# An antibody Fv against a cupin barrel

The target is a Cupin 2 conserved barrel domain protein from the Patescibacteria group, and the sequence used here may be just one domain of it.

Target sequence: MHEPAPEELWRRKLVDEGFDNVYIWRDAPHAEYHDHSHPFTSAHIILDGEMRVVSEKEGRILRPGDRMDVIAGTIHSVAMGDEGCRYIVAEKH

Starting antibody Fv, heavy and light variable domains: VH: EVQLVQSGAEVKKPGESLKISCKGSGYSFKHYWIGWVRQMPGKGLEWMGIIYPKDSDTRYSPSFQGQVTISADKSISTAYLQWSSLKASDTAMYYCARTKDSPSPLAFWGQGTLVTVSS VL: DIVMTQSPDSLAVSLGERATINCKSSQSILHSLGGKNALAWYQQKPGQPPKLLIYWASTRASGVPDRFSGSGSGTDFTLTISSLQAEDVAVYYCQQGYGMRLTFGQGTKVEIK

Predicted structure:
Amino acid sequence: MHEPAPEELWRRKLVDEGFDNVYIWRDAPHAEYHDHSHPFTSAHIILDGEMRVVSEKEGRILRPGDRMDVIAGTIHSVAMGDEGCRYIVAEKH
Amino acid sequence: EVQLVQSGAEVKKPGESLKISCKGSGYSFKHYWIGWVRQMPGKGLEWMGIIYPKDSDTRYSPSFQGQVTISADKSISTAYLQWSSLKASDTAMYYCARTKDSPSPLAFWGQGTLVTVSS
Amino acid sequence: DIVMTQSPDSLAVSLGERATINCKSSQSILHSLGGKNALAWYQQKPGQPPKLLIYWASTRASGVPDRFSGSGSGTDFTLTISSLQAEDVAVYYCQQGYGMRLTFGQGTKVEIK
């Protein structure tokens, strides 16, 4: 009996929540995404490494297993940790 | 400075195996995607796939899935492109390239490896 | 898969004139966390590897002259060479990188008229 990979479990959960596009993304150490927004809701689940997110003037450091949703139109910025970051991206259009 | 140095040109016959290499230097090899790009004589660029050397996370273009093997040995900062049985249609220039910060833009390119497959 | 279609296939432009190359994606290529379109432009001169010119649709790569600019939104993107120079004779490719699946356009050959 095989346990599903964490990615597969998250994919099924996110599809059940109504996300219609789910993929893995991986950024290099210290990669940055400066303040921006987008017209759809997205969810991000950390699989490896760390991600620092600033949204609505609050900062968080996200570690493996942590989830952050970004509501459509919300301004945010992101910086990856010393080992980069591998994460699930899910989009609800 | 980031450098990608590829192995030399190859002349092969159909049915032979081949493994060409791409050695990266001047950066933390394991933390950046390395992609392979084919260019057939007189044709455009075709993305074959990419690999993240830290854990060998590998993604293939559907056109190349099952046709080639992409691998890496991070202990010697080297990525590989491999065929188990070459065809004449594999005659092309093959480039390796490293991404910038994310898996999208191919910012640094090797010099290319010309592979010629003919009887 | 996301198909990238360039137009025109070839273009002849007089020295000092503007060259415009279009690239269309078959669907959105917006990276949500980054808020930018995952679109790159490359220049390839004969006998040379490709060279990155533009990424994130409009960001010029290091060392690229400011006569090169990228623009566009949605699925329609443009590379502009504001004043064509002799050394700009090359084939130009657009490329999307959305969802860890890269695809290239078919290329546009730019020549001196």

Binder residues carry the prefix H: for the heavy chain or L: for the light chain, and target residues have none. Numbering runs sequentially along each chain rather than following an antibody scheme.

The site spans barrel strands and their connecting loops. It includes an aromatic patch (Y23, W25, Y33), a pocket (H44, M51, V78, Y87) with H36, H38, F40 and E91 nearby, and a more charged region (R26, D27, E83, R86). The light chain mainly faces the patch and pocket, and the heavy chain the charged region.

Nothing here is measured in a lab: both the structures and the effects on binding come from computational prediction. Each design is built from and compared with the reference, the best design so far, which is initially the starting Fv.

## CDR-L1 and the pocket

The substitution L:L30M leaves predicted binding essentially unchanged. Leucine and methionine both rest against F40, so one medium-sized hydrophobic side chain apparently serves as well as the other. The reference keeps its leucine.

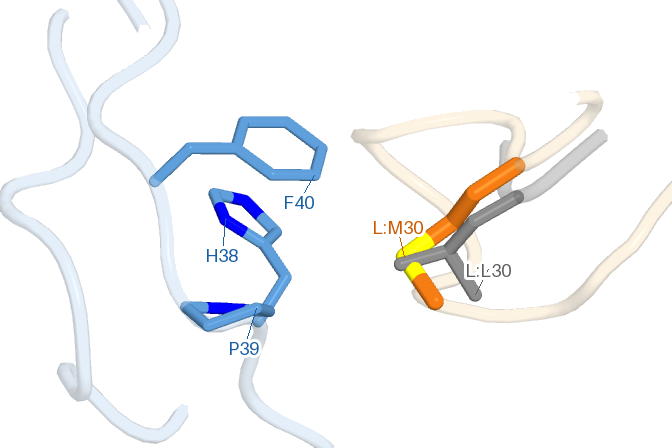
L:L30M beside target H38, P39 and F40, with the old side chain in gray, the new one in orange and target residues in blue, as in all close-ups. In every panel, a dashed line is a polar contact in that particular model; the description keeps to bonds found in a majority of the models.

With L:L33D+L:G34L, predicted binding is sharply reduced. In the reference, L:L33 sits among H44, M51, V78 and Y87 while its backbone hydrogen-bonds to H36 and H76, and L:G34 only grazes Y33 and H36. The new design has no reliable placement on the target. Burying a carboxylate in a largely hydrophobic pocket is probably costly, but the added leucine may share the blame.

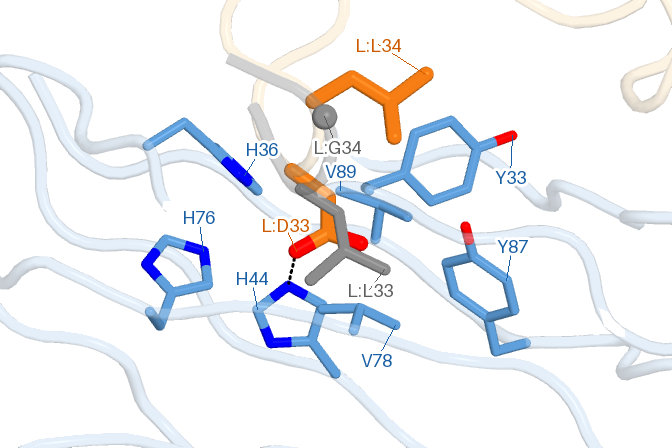
L:L33D+L:G34L with target Y33, H36, H44, H76, V78, Y87 and V89.

## The CDR3 loops and their neighbours

H:R59V+H:P103M is predicted to impair binding. H:R59 in CDR-H2 only skims I24, and valine makes no consistent contact. In CDR-H3, methionine reaches Y33 in place of proline's contact with W25. H:D101 also loses its backbone hydrogen bond to A28 and lies near the like-charged D27. Removing proline may loosen the loop, though the two substitutions cannot be separated.

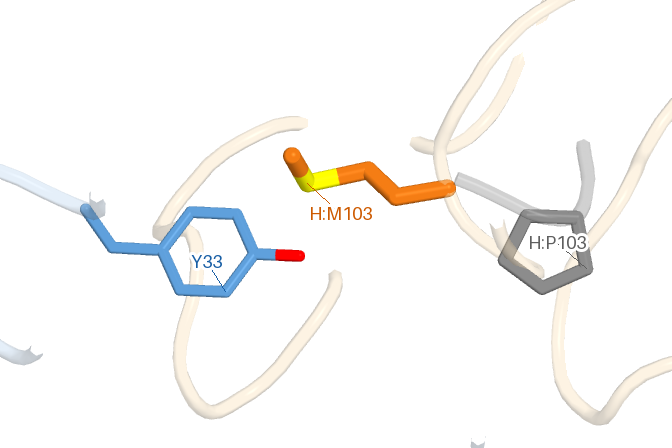
H:P103M near target Y33, with the old binder laid onto the new pose.

For L:G35K+L:M100G, predicted binding stays about the same. Lysine, like the CDR-L1 glycine it replaces, hardly engages H36 and S37. In CDR-L3, glycine gives up most of methionine's contact with W25. Some CDR-L1 backbone hydrogen bonds disappear, while H:R59 gains one to the I24 backbone, so losses and gains may cancel. Neither substitution is kept.

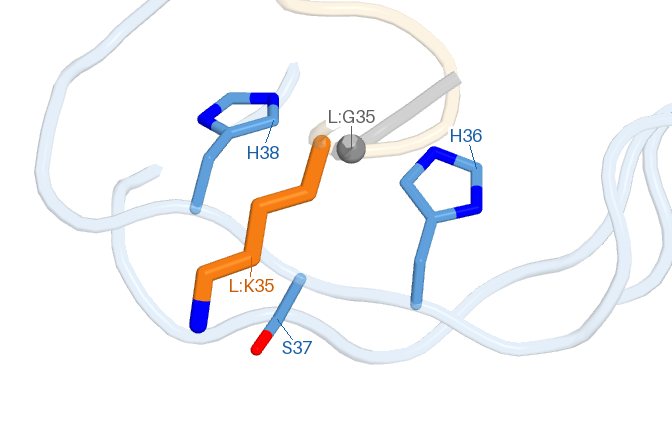
L:G35K beside target H36, S37 and H38.

The pair L:G35P+L:Y98R reduces predicted binding. Proline makes firmer contact with H36 than glycine does. L:Y98 in CDR-L3 lies against Y23 and hydrogen-bonds to E91, whereas arginine hydrogen-bonds to Y23 and forms a salt bridge with E91. These look like reasonable exchanges, but the lost aromatic packing or proline's constraint on CDR-L1 may outweigh them. A new salt bridge does not guarantee a better interface.

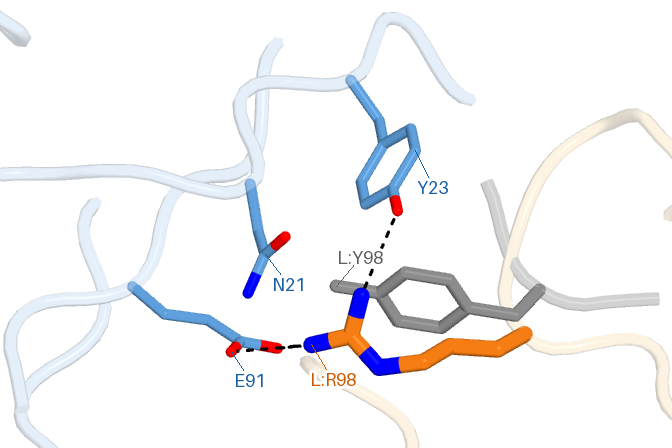
L:Y98R with target N21, Y23 and E91.

## Around the tip of CDR-L1

L:S32T is predicted to make no real difference to binding. Serine fits between H38, F40 and E91. Threonine keeps those neighbours, reaches V89 and hydrogen-bonds to E91, and the backbone hydrogen bond moves from H38 to Y23. Meanwhile L:Y98 loses its own bond to E91. The site seems to accept an extra methyl group by rearranging, and serine stays.

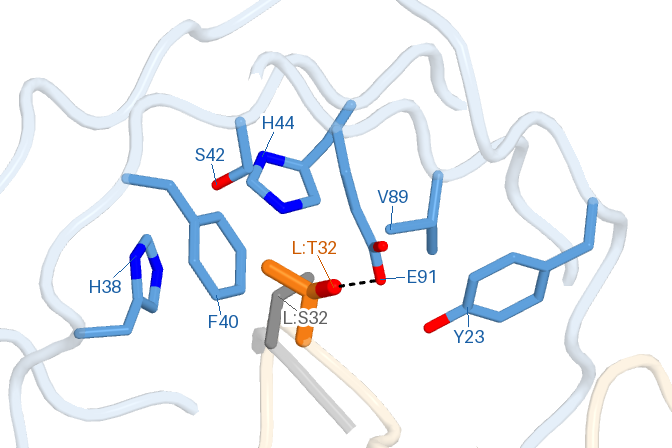
L:S32T among target Y23, H38, F40, S42, H44, V89 and E91.

On its own, L:G34L is predicted to impair binding. Leucine meets W25 and Y33, adding contact that glycine lacks, while L:H31 loses its hydrogen bonds to Y23 and W25. Glycine may allow a turn or a close fit that leucine disturbs. The drop is smaller than with L:L33D+L:G34L, which suggests that the aspartate does additional harm.

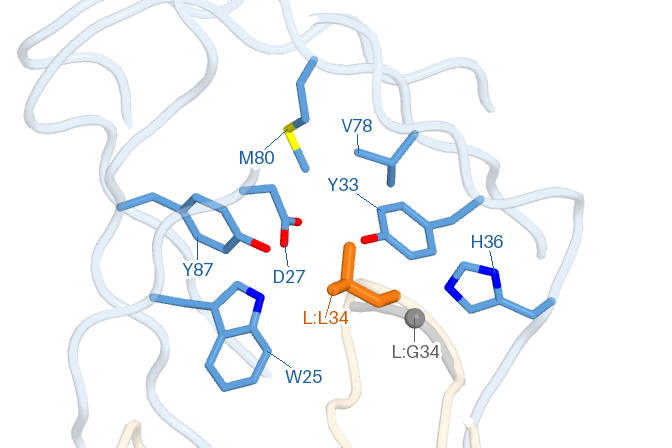
L:G34L with target W25, D27, Y33, H36, V78, M80 and Y87.

H:D101L+L:S32Y lowers predicted binding greatly. The design yields no trustworthy complex, so there are no new contacts to read. In the reference, H:D101 binds A28 through its backbone, and L:S32 occupies a tight space by H38, F40 and E91. Tyrosine may be too large there, although a contribution from the CDR-H3 leucine cannot be excluded.

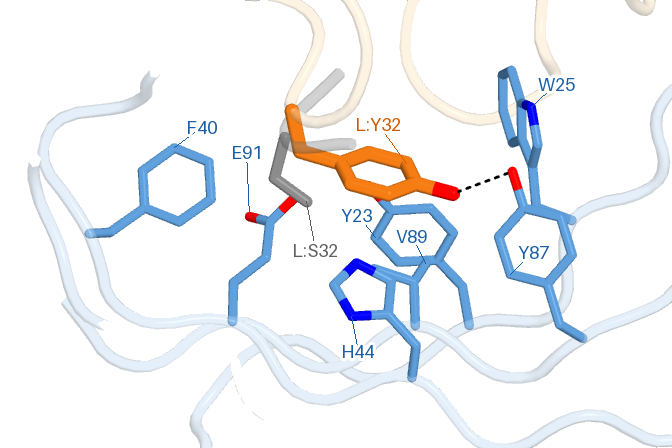
L:S32Y with target Y23, W25, F40, H44, Y87, V89 and E91.

Predicted binding is about unchanged by L:H31F. Phenylalanine preserves histidine's contact with W25 and Y33 but cannot make its hydrogen bonds to Y23 and W25. A ring against this aromatic patch appears to be enough, so losing those bonds may not by itself explain the earlier declines. Histidine remains in the reference.

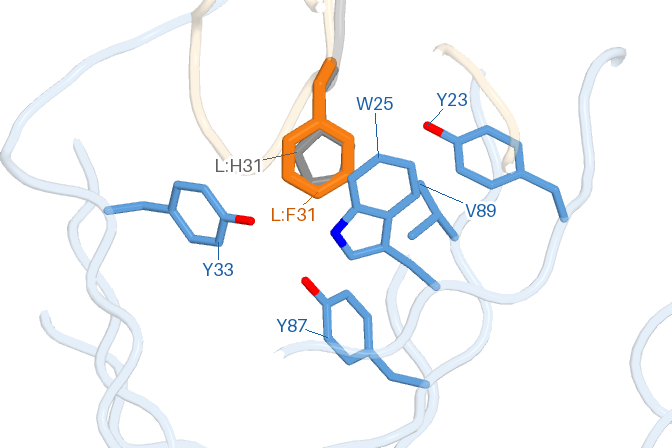
L:H31F near target Y23, W25, Y33, Y87 and V89.

## The heavy chain and the charged region

H:D57Y is predicted to impair binding severely. The CDR-H2 aspartate lies just at the edge of contact with R26 and R86, yet with tyrosine the complex cannot be placed with confidence. Losing a negative charge near these arginines, crowding them with a ring, or both could be responsible. A residue with little direct contact can still be sensitive.

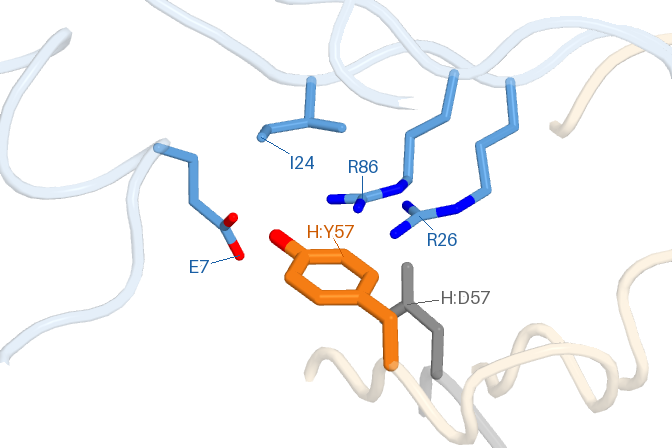
H:D57Y with target E7, I24, R26 and R86.

H:H31Y+H:D101K is predicted to improve binding. In CDR-H1, tyrosine retains histidine's contacts with P29 and E83, including the hydrogen bond to E83. Lysine keeps the backbone bond to A28 and adds packing with A28 and A31. H:S102 gains hydrogen bonds to D27 and Y33, though H:K54 loses its salt bridge to E83. Removing an acid near D27 may help, but neither substitution is tested alone. Both enter the new reference.

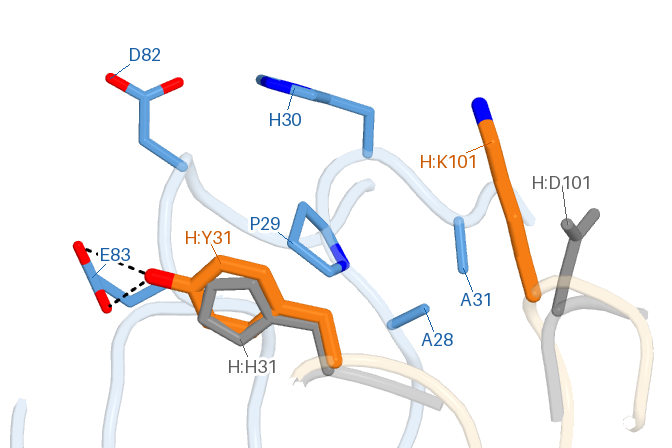
H:H31Y+H:D101K with target A28, P29, H30, A31, D82 and E83.

## CDR-H2 and the light-chain loops

With H:Y52K+L:L33F, predicted binding falls steeply. In the reference, H:Y52 in CDR-H2 lies against R26, and L:L33 fills the pocket. No dependable arrangement emerges for the new design. Lysine would bring positive charge to an arginine, and phenylalanine may overfill the pocket. Either could account for the result.

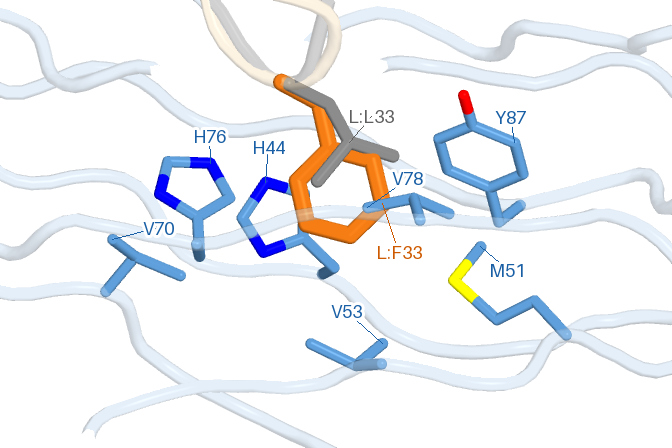
L:L33F with target H44, M51, V53, V70, H76, V78 and Y87.

L:S32D+L:G97L is predicted to impair binding strongly. Aspartate gives up serine's contact with E91, including a hydrogen bond present in this reference, and bonds to S42 and H44 instead. L:H31 loses its bonds to Y23 and Y87. Repulsion from E91 may displace CDR-L1. The CDR-L3 leucine, like glycine before it, scarcely reaches W25, but it could still strain its own loop.

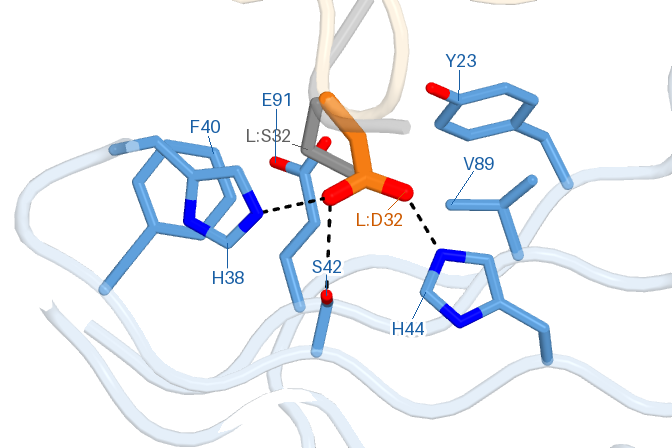
L:S32D among target Y23, H38, F40, S42, H44, V89 and E91.

Predicted binding is much reduced by H:Y52E+L:Y98M. Glutamate stays against R26 and forms salt bridges with R26 and R86. Methionine still touches Y23 but lacks tyrosine's hydrogen bond to E91. The contacts alone do not explain so large a drop. Both substitutions remove an aromatic ring, whose broad surface may matter more than the added charge pairing.

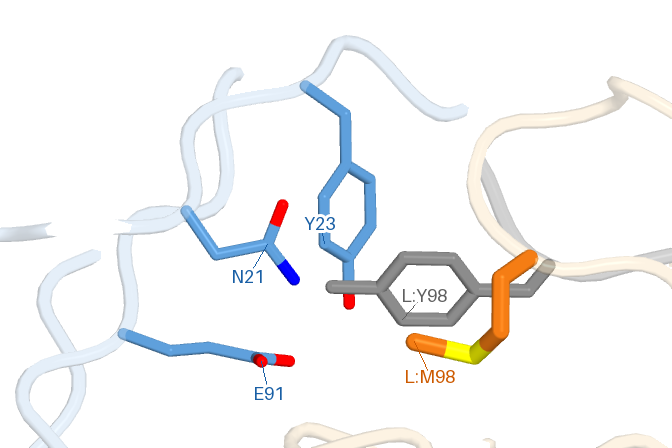
L:Y98M beside target N21, Y23 and E91.

The single substitution H:Y52R is predicted to impair binding. Arginine leaves R26, forms a salt bridge with D48 and comes close to the like-charged R86. H:W33 loses its hydrogen bond to the R26 backbone, and H:D55 its salt bridge to R26. Tyrosine probably helps organize these contacts, consistent with the declines in the designs carrying lysine or glutamate here.

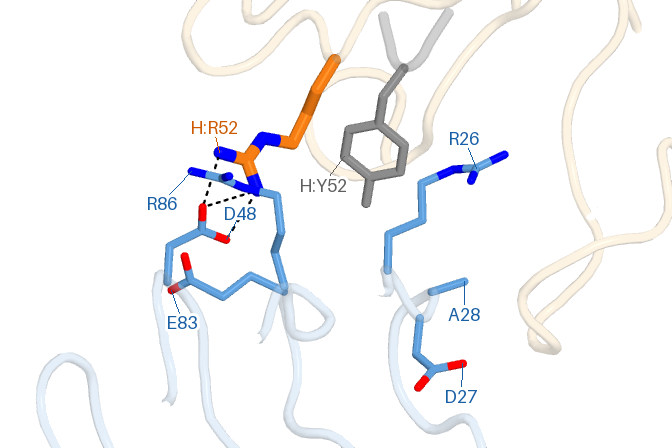
H:Y52R with target R26, D27, A28, D48, E83 and R86.

## The arginine pair and the F40 loop

With H:D57E+L:G99A, predicted binding is improved. Glutamate, one methylene longer than aspartate, turns a marginal approach into salt bridges with R26 and R86. Given the outcome with tyrosine, this position seems suited to an acid that can reach them. In CDR-L3, alanine sits against Y23, which glycine only brushes. H:K54 also regains its salt bridge to E83, while H:S102 loses its bonds to D27 and Y33. The credit belongs to the pair, and both are carried forward.

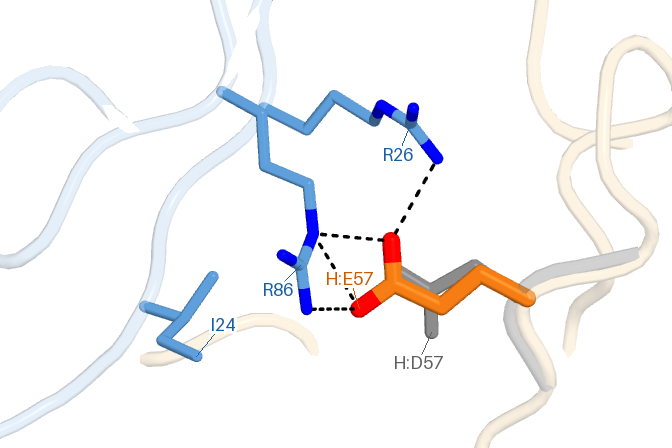
H:D57E with target I24, R26 and R86.

L:L30F is predicted to improve binding. Where leucine touches only F40, phenylalanine meets both H38 and F40, although the L:L33 backbone loses its hydrogen bond to H76. Methionine reaches only F40 and brings no gain in the starting Fv, so the broad, flat ring probably covers this loop better. This design becomes the reference.

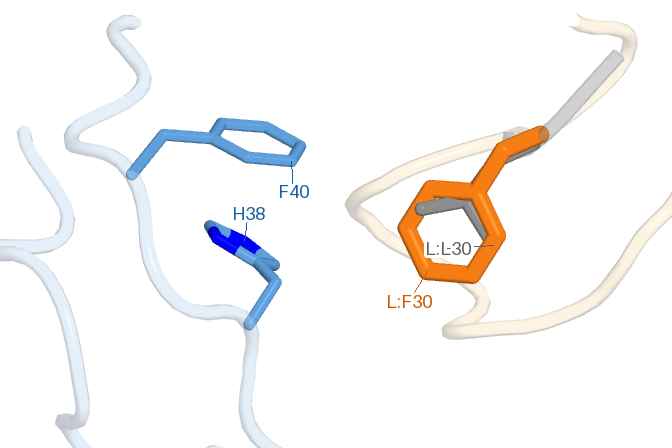
L:L30F beside target H38 and F40.

## What the target wants from a binder

The best design overall carries H:H31Y+H:D57E+H:D101K+L:L30F+L:G99A. Its interface is modelled with confidence, and its predicted binding is greatly improved over the starting Fv.

Final sequences: VH: EVQLVQSGAEVKKPGESLKISCKGSGYSFKYYWIGWVRQMPGKGLEWMGIIYPKDSETRYSPSFQGQVTISADKSISTAYLQWSSLKASDTAMYYCARTKKSPSPLAFWGQGTLVTVSS VL: DIVMTQSPDSLAVSLGERATINCKSSQSIFHSLGGKNALAWYQQKPGQPPKLLIYWASTRASGVPDRFSGSGSGTDFTLTISSLQAEDVAVYYCQQGYAMRLTFGQGTKVEIK

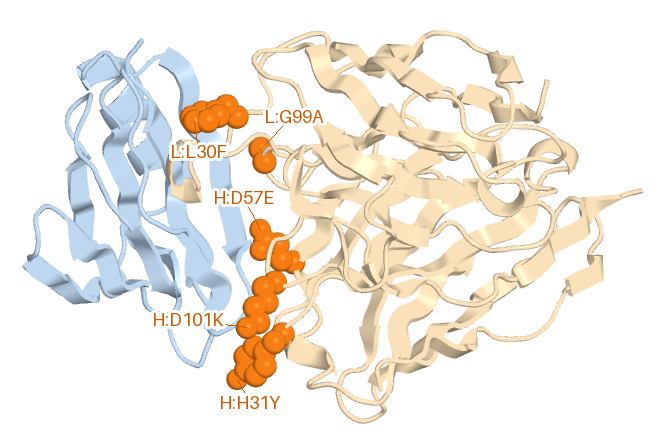
The whole final complex, with the target in pale blue, the binder in pale orange and side chains that differ from the start as orange spheres.

On the light chain, the predictions favor an aromatic at L:30 against H38 and F40, a ring at L:31 on the aromatic patch, a small neutral hydroxyl side chain at L:32, leucine in the pocket at L:33, and glycine at L:34. Tyrosine at L:98 and alanine at L:99 lie against Y23, though the evidence for each comes from paired substitutions.

On the heavy chain, they favor surrounding R26 with the rings of H:W33 and H:Y52 and the acids H:D55 and H:E57, the last also reaching R86. Tyrosine at H:31 and lysine at H:101 are favored together along the A28–P29 stretch, with proline retained at H:103 against W25.

The clearest things to avoid, each predicted to impair binding on its own, are arginine at H:52, tyrosine at H:57 and leucine at L:34. Paired substitutions also argue against other charges at H:52, and against an acid or a large ring at L:32 or L:33. Overall, the predictions favor preserving the snug CDR-L1 tip and the rings beside R26 while extending contacts around their edges.